Reshaping a nanobody against a SnoaL-like protein

The target is a SnoaL-like domain-containing protein from Bacteroidota, possibly one domain of it: MENLKTFFQELYYNFNTRKIDLVIARMTDDVKWANGMEGGYVFRHKGVKEYWTRQFTMIRSNVTPLEIEQEKDLVKIKVHQVVHDLNETLLSDEIVYHYFRMRGDRIAGFDIGKAP

The starting nanobody, numbered sequentially rather than by an antibody scheme: QVQLVESGGGSVQAGGSLRLSCAASGTFDLIRIMGWFRQAPGKEREGVAALNLGSGSTYYADSVKGRFTVSLDNAKNTVYLQMNSLKPEDTALYYCAATFFAYGGELDPSRYLYWGQGTQVTVSA

The target's site combines a loop at G36, M37 and E38, a loop at L90, strands bearing V83, L91, E94, V96 and I112, and a helix carrying R54 and M58. The nanobody meets it mainly through CDR3, with help from CDR1. All structures and changes in binding are computed, and none has been checked by experiment. Each round modifies the baseline, the best design so far.

What does M34->I/N52->R/G105->D do to the starting design? Predicted affinity increases, and this becomes the baseline. None of these positions, in CDR1, CDR2 and CDR3 respectively, holds the target steadily before or after, though N52 grazes target E38. Binder A102 gains a backbone hydrogen bond to target M37, while binder R32 nears the like-charged target R54. The benefit may be indirect.

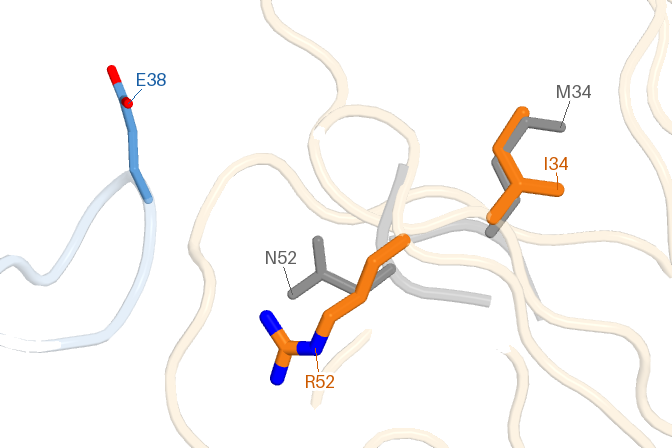
N52->R and M34->I with target E38, showing old side chains in gray, new ones in orange and the target in blue. These views use one predicted model apiece and draw its polar contacts as dashes; the text counts only contacts that most of the models share.

How does Y103->H/L113->M fare in CDR3? It is predicted to be severely damaging, leaving no reliable binding arrangement. Y103 lies against target G36, V96 and I112 and hydrogen-bonds to Q81 and E94, while L113 rests on target L90 and L91. Histidine may be too short to do both of tyrosine's jobs.

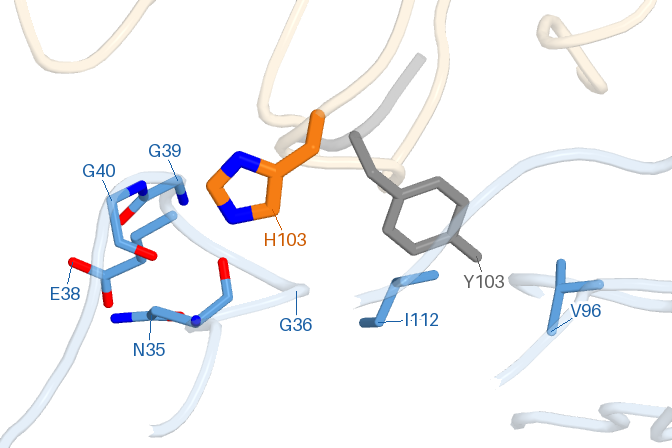
Y103->H overlaid on the earlier pose, with target G36, V96 and I112.

What follows from G54->R/F101->M? The pair is predicted to boost binding and joins the baseline. In CDR2, arginine replaces a noncontacting glycine and forms a salt bridge with target E38, as binder R32 now does too. M101 keeps phenylalanine's contacts with target M37, V83 and S92 but gives up L91. Charge pairing plausibly outweighs this and the loss of the new A102 bond, though neither swap is tested alone.

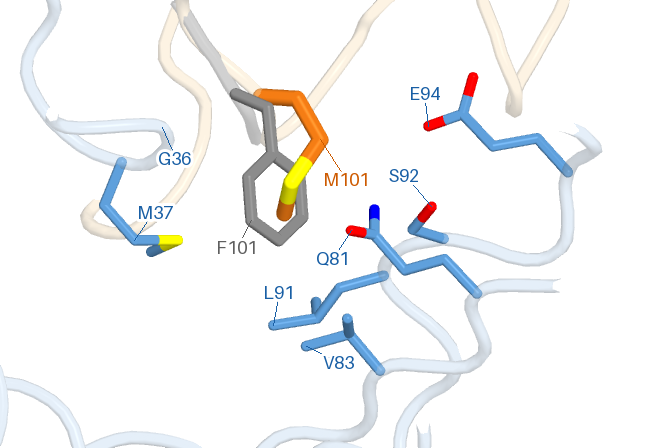
F101->M with target M37, V83, L91 and S92.

And R32->Y/R111->K/Y114->T? Predicted affinity decreases sharply, and the complex cannot be modelled with confidence. Binder R32 bonds to the target's M37 backbone and pairs with E38, binder R111 pairs with E94, and binder Y114 bonds to the L90 backbone. Tyrosine lacks the charge, and lysine and threonine may lack the reach.

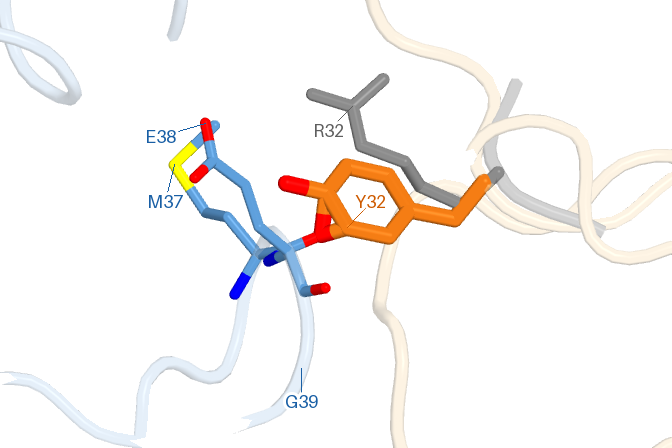
R32->Y with target M37, E38 and G39.

Where does R54->G/L113->R lead? It is predicted to diminish binding greatly. Target E38 loses its salt bridges to binder positions 54 and 32. R113 still touches target L90 and trades L91 for D93, bonding to its backbone, but this apparently cannot compensate.

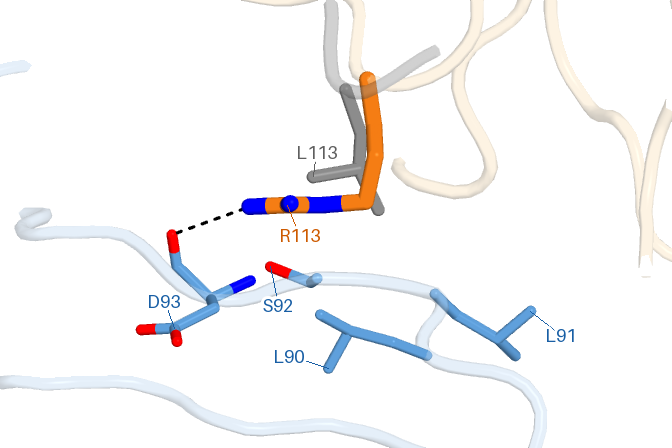
L113->R with target L90, L91, S92 and D93.

What about T27->E/R32->K/Y103->E? The set is predicted to be highly damaging, with no dependable pose. T27 in CDR1 hydrogen-bonds to target D85, and Y103 to target E94, so each glutamate could face another acid. Lysine keeps the charge of R32 but has fewer hydrogen-bond donors.

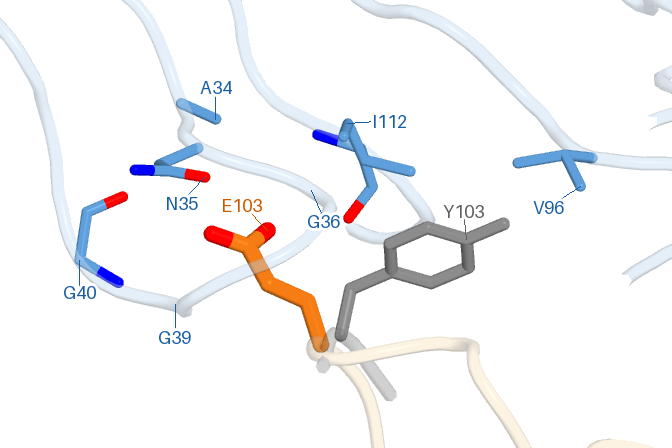
Y103->E overlaid on the earlier pose, with target G36, V96 and I112.

How does the design respond to A102->M/Y114->P? Predicted affinity decreases steeply. M102 retains the backbone bond to target G36 and extends its contact from E38 to M37 and G39. Proline, however, loses tyrosine's bond and packing at target L90, and binder M101 leaves target S92. Those losses may outweigh the added contact.

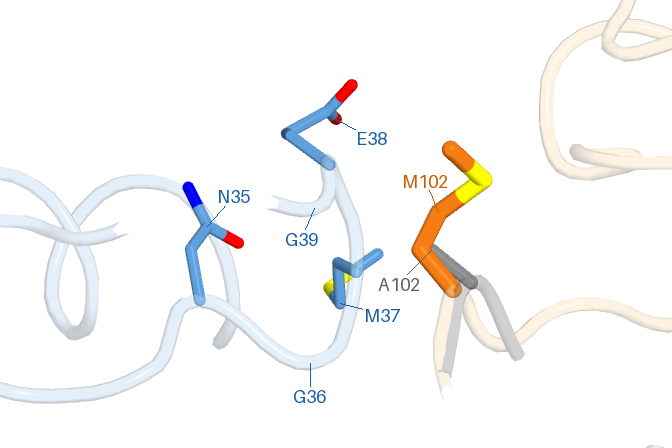
A102->M with target G36, M37, E38 and G39.

What happens with R54->G/A102->L? The pair is predicted to diminish binding heavily, and no trustworthy pose emerges. Glycine removes a salt bridge to target E38, and leucine may crowd the loop where alanine sits close against target G36 and E38.

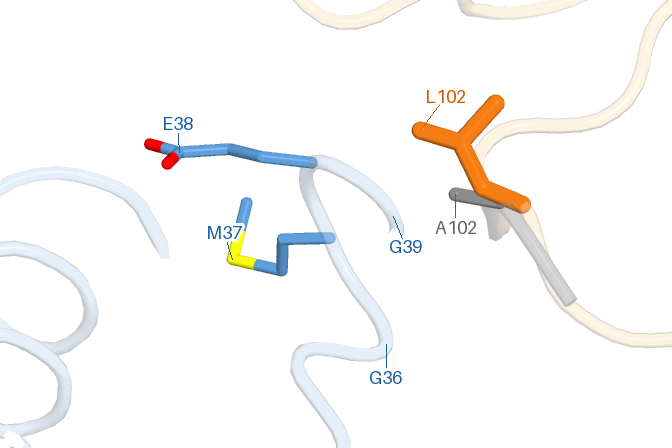
A102->L with target G36, M37, E38 and G39.

How does R54->M/Y114->K compare? It is predicted to be damaging, though less severely. Methionine touches target E38 but cannot pair with its charge, and the salt bridge from binder R32 also goes. K114 only brushes target L90, losing the hydrogen bond. New contact between binder L30 and target L91 seems a poor substitute.

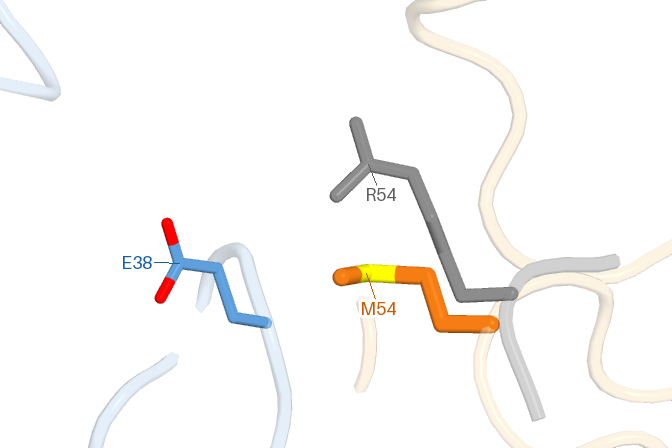
R54->M with target E38.

What is the effect of R32->F/Y103->P? Predicted affinity decreases drastically, and the binder's placement becomes uncertain. Phenylalanine offers no charge for target E38. Proline lacks the ring that covers target V96 and I112 and the hydroxyl that suits E94, and it may bend CDR3.

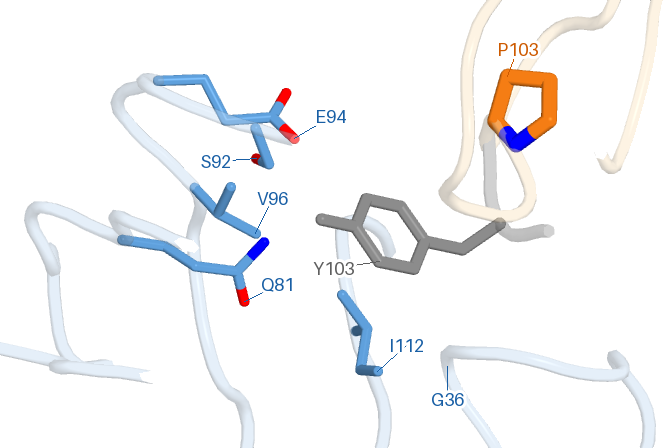
Y103->P overlaid on the earlier pose, with target Q81, E94, V96 and I112.

What comes of L30->V/Y114->L? It is predicted to be very damaging, without a credible pose. L30 in CDR1 only skims target M58, D85 and L91, so its contacts explain little. Leucine at 114 cannot supply a hydroxyl to the target's L90 backbone, perhaps the greater loss.

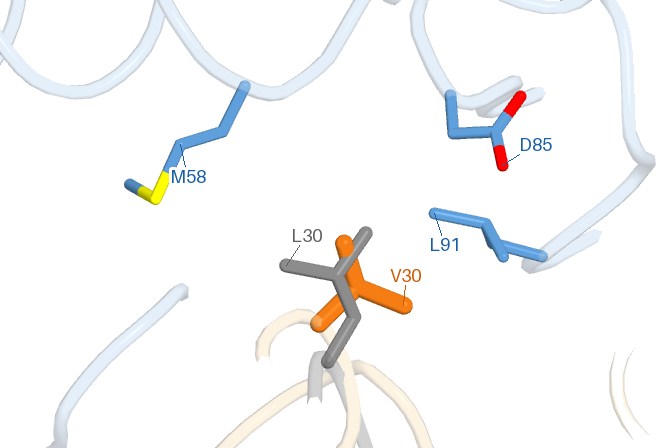
L30->V with target M58, D85 and L91.

Now consider R32->W/M101->I/L113->F: what results? The trio is predicted to diminish binding sharply, and the pose is unresolved. Tryptophan removes a charged partner for target E38. Branched isoleucine may fit less well than methionine against target M37 and V83, and phenylalanine adds bulk beside L90 and L91.

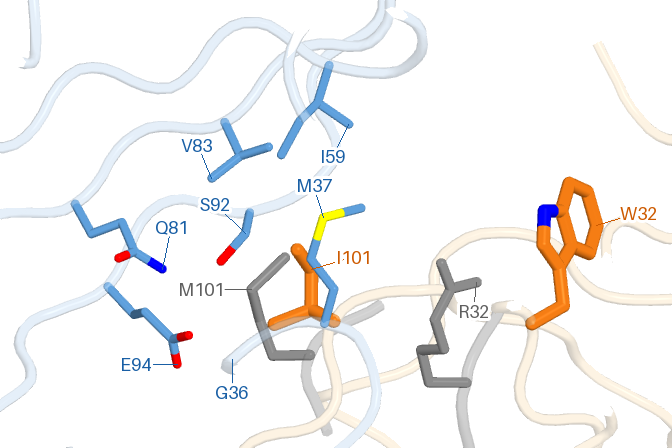
M101->I and R32->W with target G36, M37, V83 and S92.

How does A102->K/L113->I turn out? Predicted affinity decreases greatly, with no reliable complex. Although target E38 is nearby, lysine may be awkward in alanine's close-fitting spot. Isoleucine stays hydrophobic but changes the shape presented to target L90 and L91.

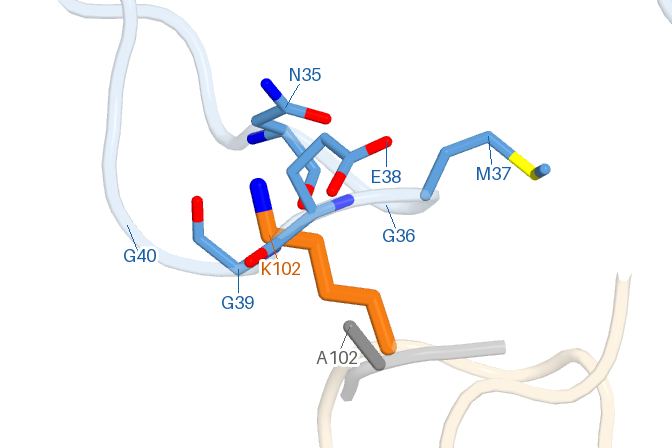
A102->K overlaid on the earlier pose, with target G36, M37, E38 and G39.

What does F100->V/R111->K bring? It is predicted to be strongly damaging, and the docking becomes doubtful. Valine offers much less surface than the ring resting on target L91. Lysine remains positive but may not reproduce arginine's geometry at target E94.

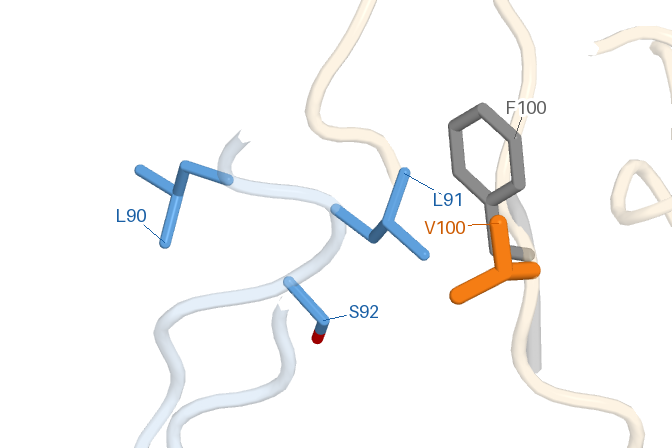
F100->V with target L90, L91 and S92.

And L30->I/Y103->K/L113->I? Predicted affinity decreases markedly, and no convincing pose remains. Lysine could in principle pair with target E94, but it has no ring for V96 and I112. The isoleucines reshape the light contact near target M58 and the packing at L90 and L91, so the blame cannot be divided.

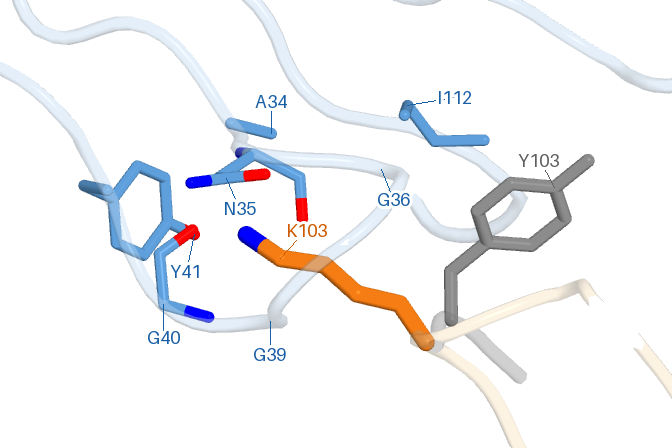
Y103->K overlaid on the earlier pose, with target G36, Y41 and I112.

Where does L30->A/L113->F leave the design? It is predicted to diminish binding severely, with no settled pose. Alanine shortens a side chain that only grazes the target, while phenylalanine may be too large for leucine's seat on target L90 and L91.

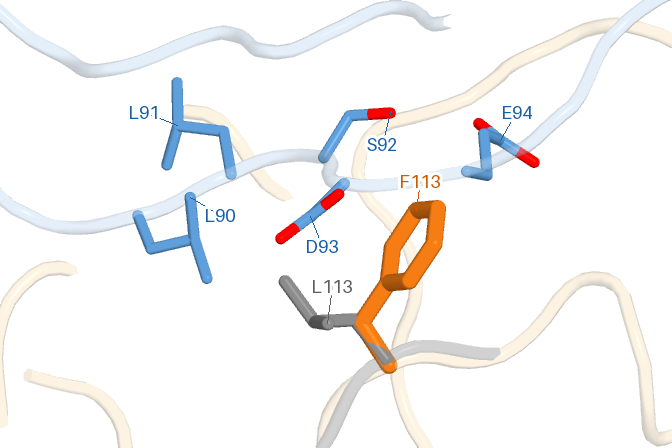
L113->F overlaid on the earlier pose, with target L90, L91 and D93.

What does I33->V/T99->L do? It is predicted to be advantageous and becomes the baseline. Neither position, in CDR1 and CDR3, contacts the target steadily before or after. Yet binder A102 adds backbone bonds to target M37 and G39, and binder R32 settles against E38. Binder R32 loses its bond to target M37, Y103 its bond to Q81, and M101 its contact with S92. The swaps may reposition the binding loops from behind.

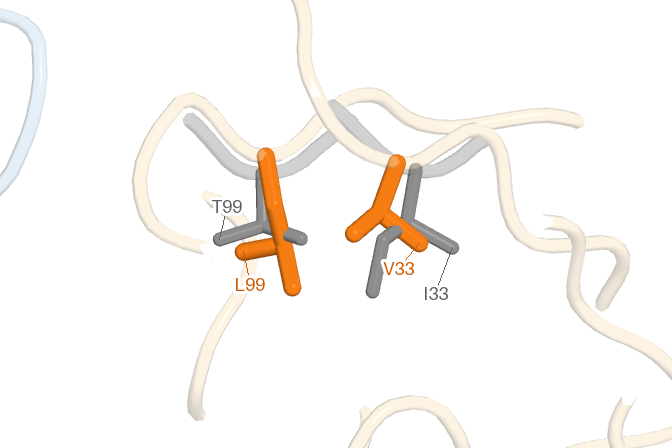
I33->V and T99->L, with no target residue near enough to draw.

How does F100->Y/R111->L/Y114->T perform? It is predicted to be deeply damaging, and the model finds no secure pose. Leucine cannot form the salt bridge to target E94, and threonine probably falls short of the L90 backbone. Tyrosine adds a polar group to the ring lying on target L91, with unclear effect.

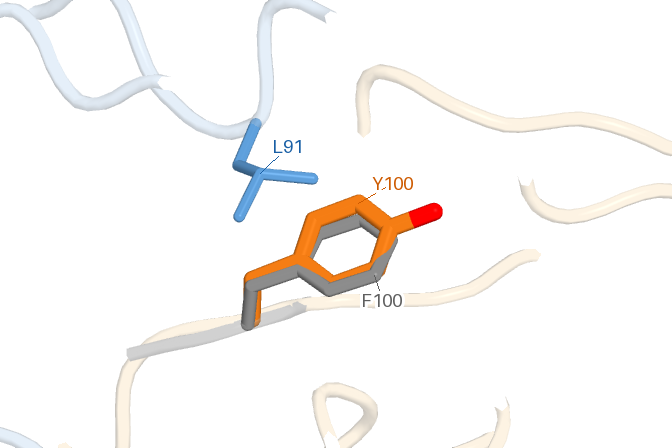
F100->Y with target L91.

The best design carries I33->V/M34->I/N52->R/G54->R/T99->L/F101->M/G105->D. Its predicted affinity is far above that of the start, and its interface, where D105 now touches target K114, is confidently modelled.

Its sequence: QVQLVESGGGSVQAGGSLRLSCAASGTFDLIRVIGWFRQAPGKEREGVAALRLRSGSTYYADSVKGRFTVSLDNAKNTVYLQMNSLKPEDTALYYCAALFMAYGDELDPSRYLYWGQGTQVTVSA

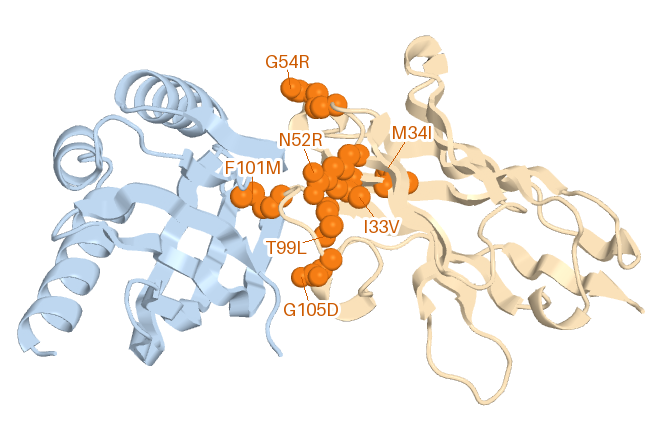
The final complex, with the target in pale blue, the binder in pale orange and side chains that differ from the start as orange spheres.

The predictions favor arginines at binder positions 32 and 54 for target E38, even with target R54 nearby, and at 111 for target E94. They favor a small alanine at 102, its backbone bonded to target G36, M37 and G39. Tyrosine at 103 covers target V96 and I112 while bonding to E94, and tyrosine at 114 reaches the L90 backbone. Binder F100, M101 and L113 supply hydrophobic contact with target L91, with M37 and V83, and with L90, respectively, while binder L30 rests on M58.

The predictions disfavor removing those charges, enlarging 102, replacing either tyrosine or reshaping L113, even with similar residues. They leave more room at positions just off the interface, such as 33, 34 and 99. Because every round combines swaps, these preferences are inferred from patterns rather than established for any single residue.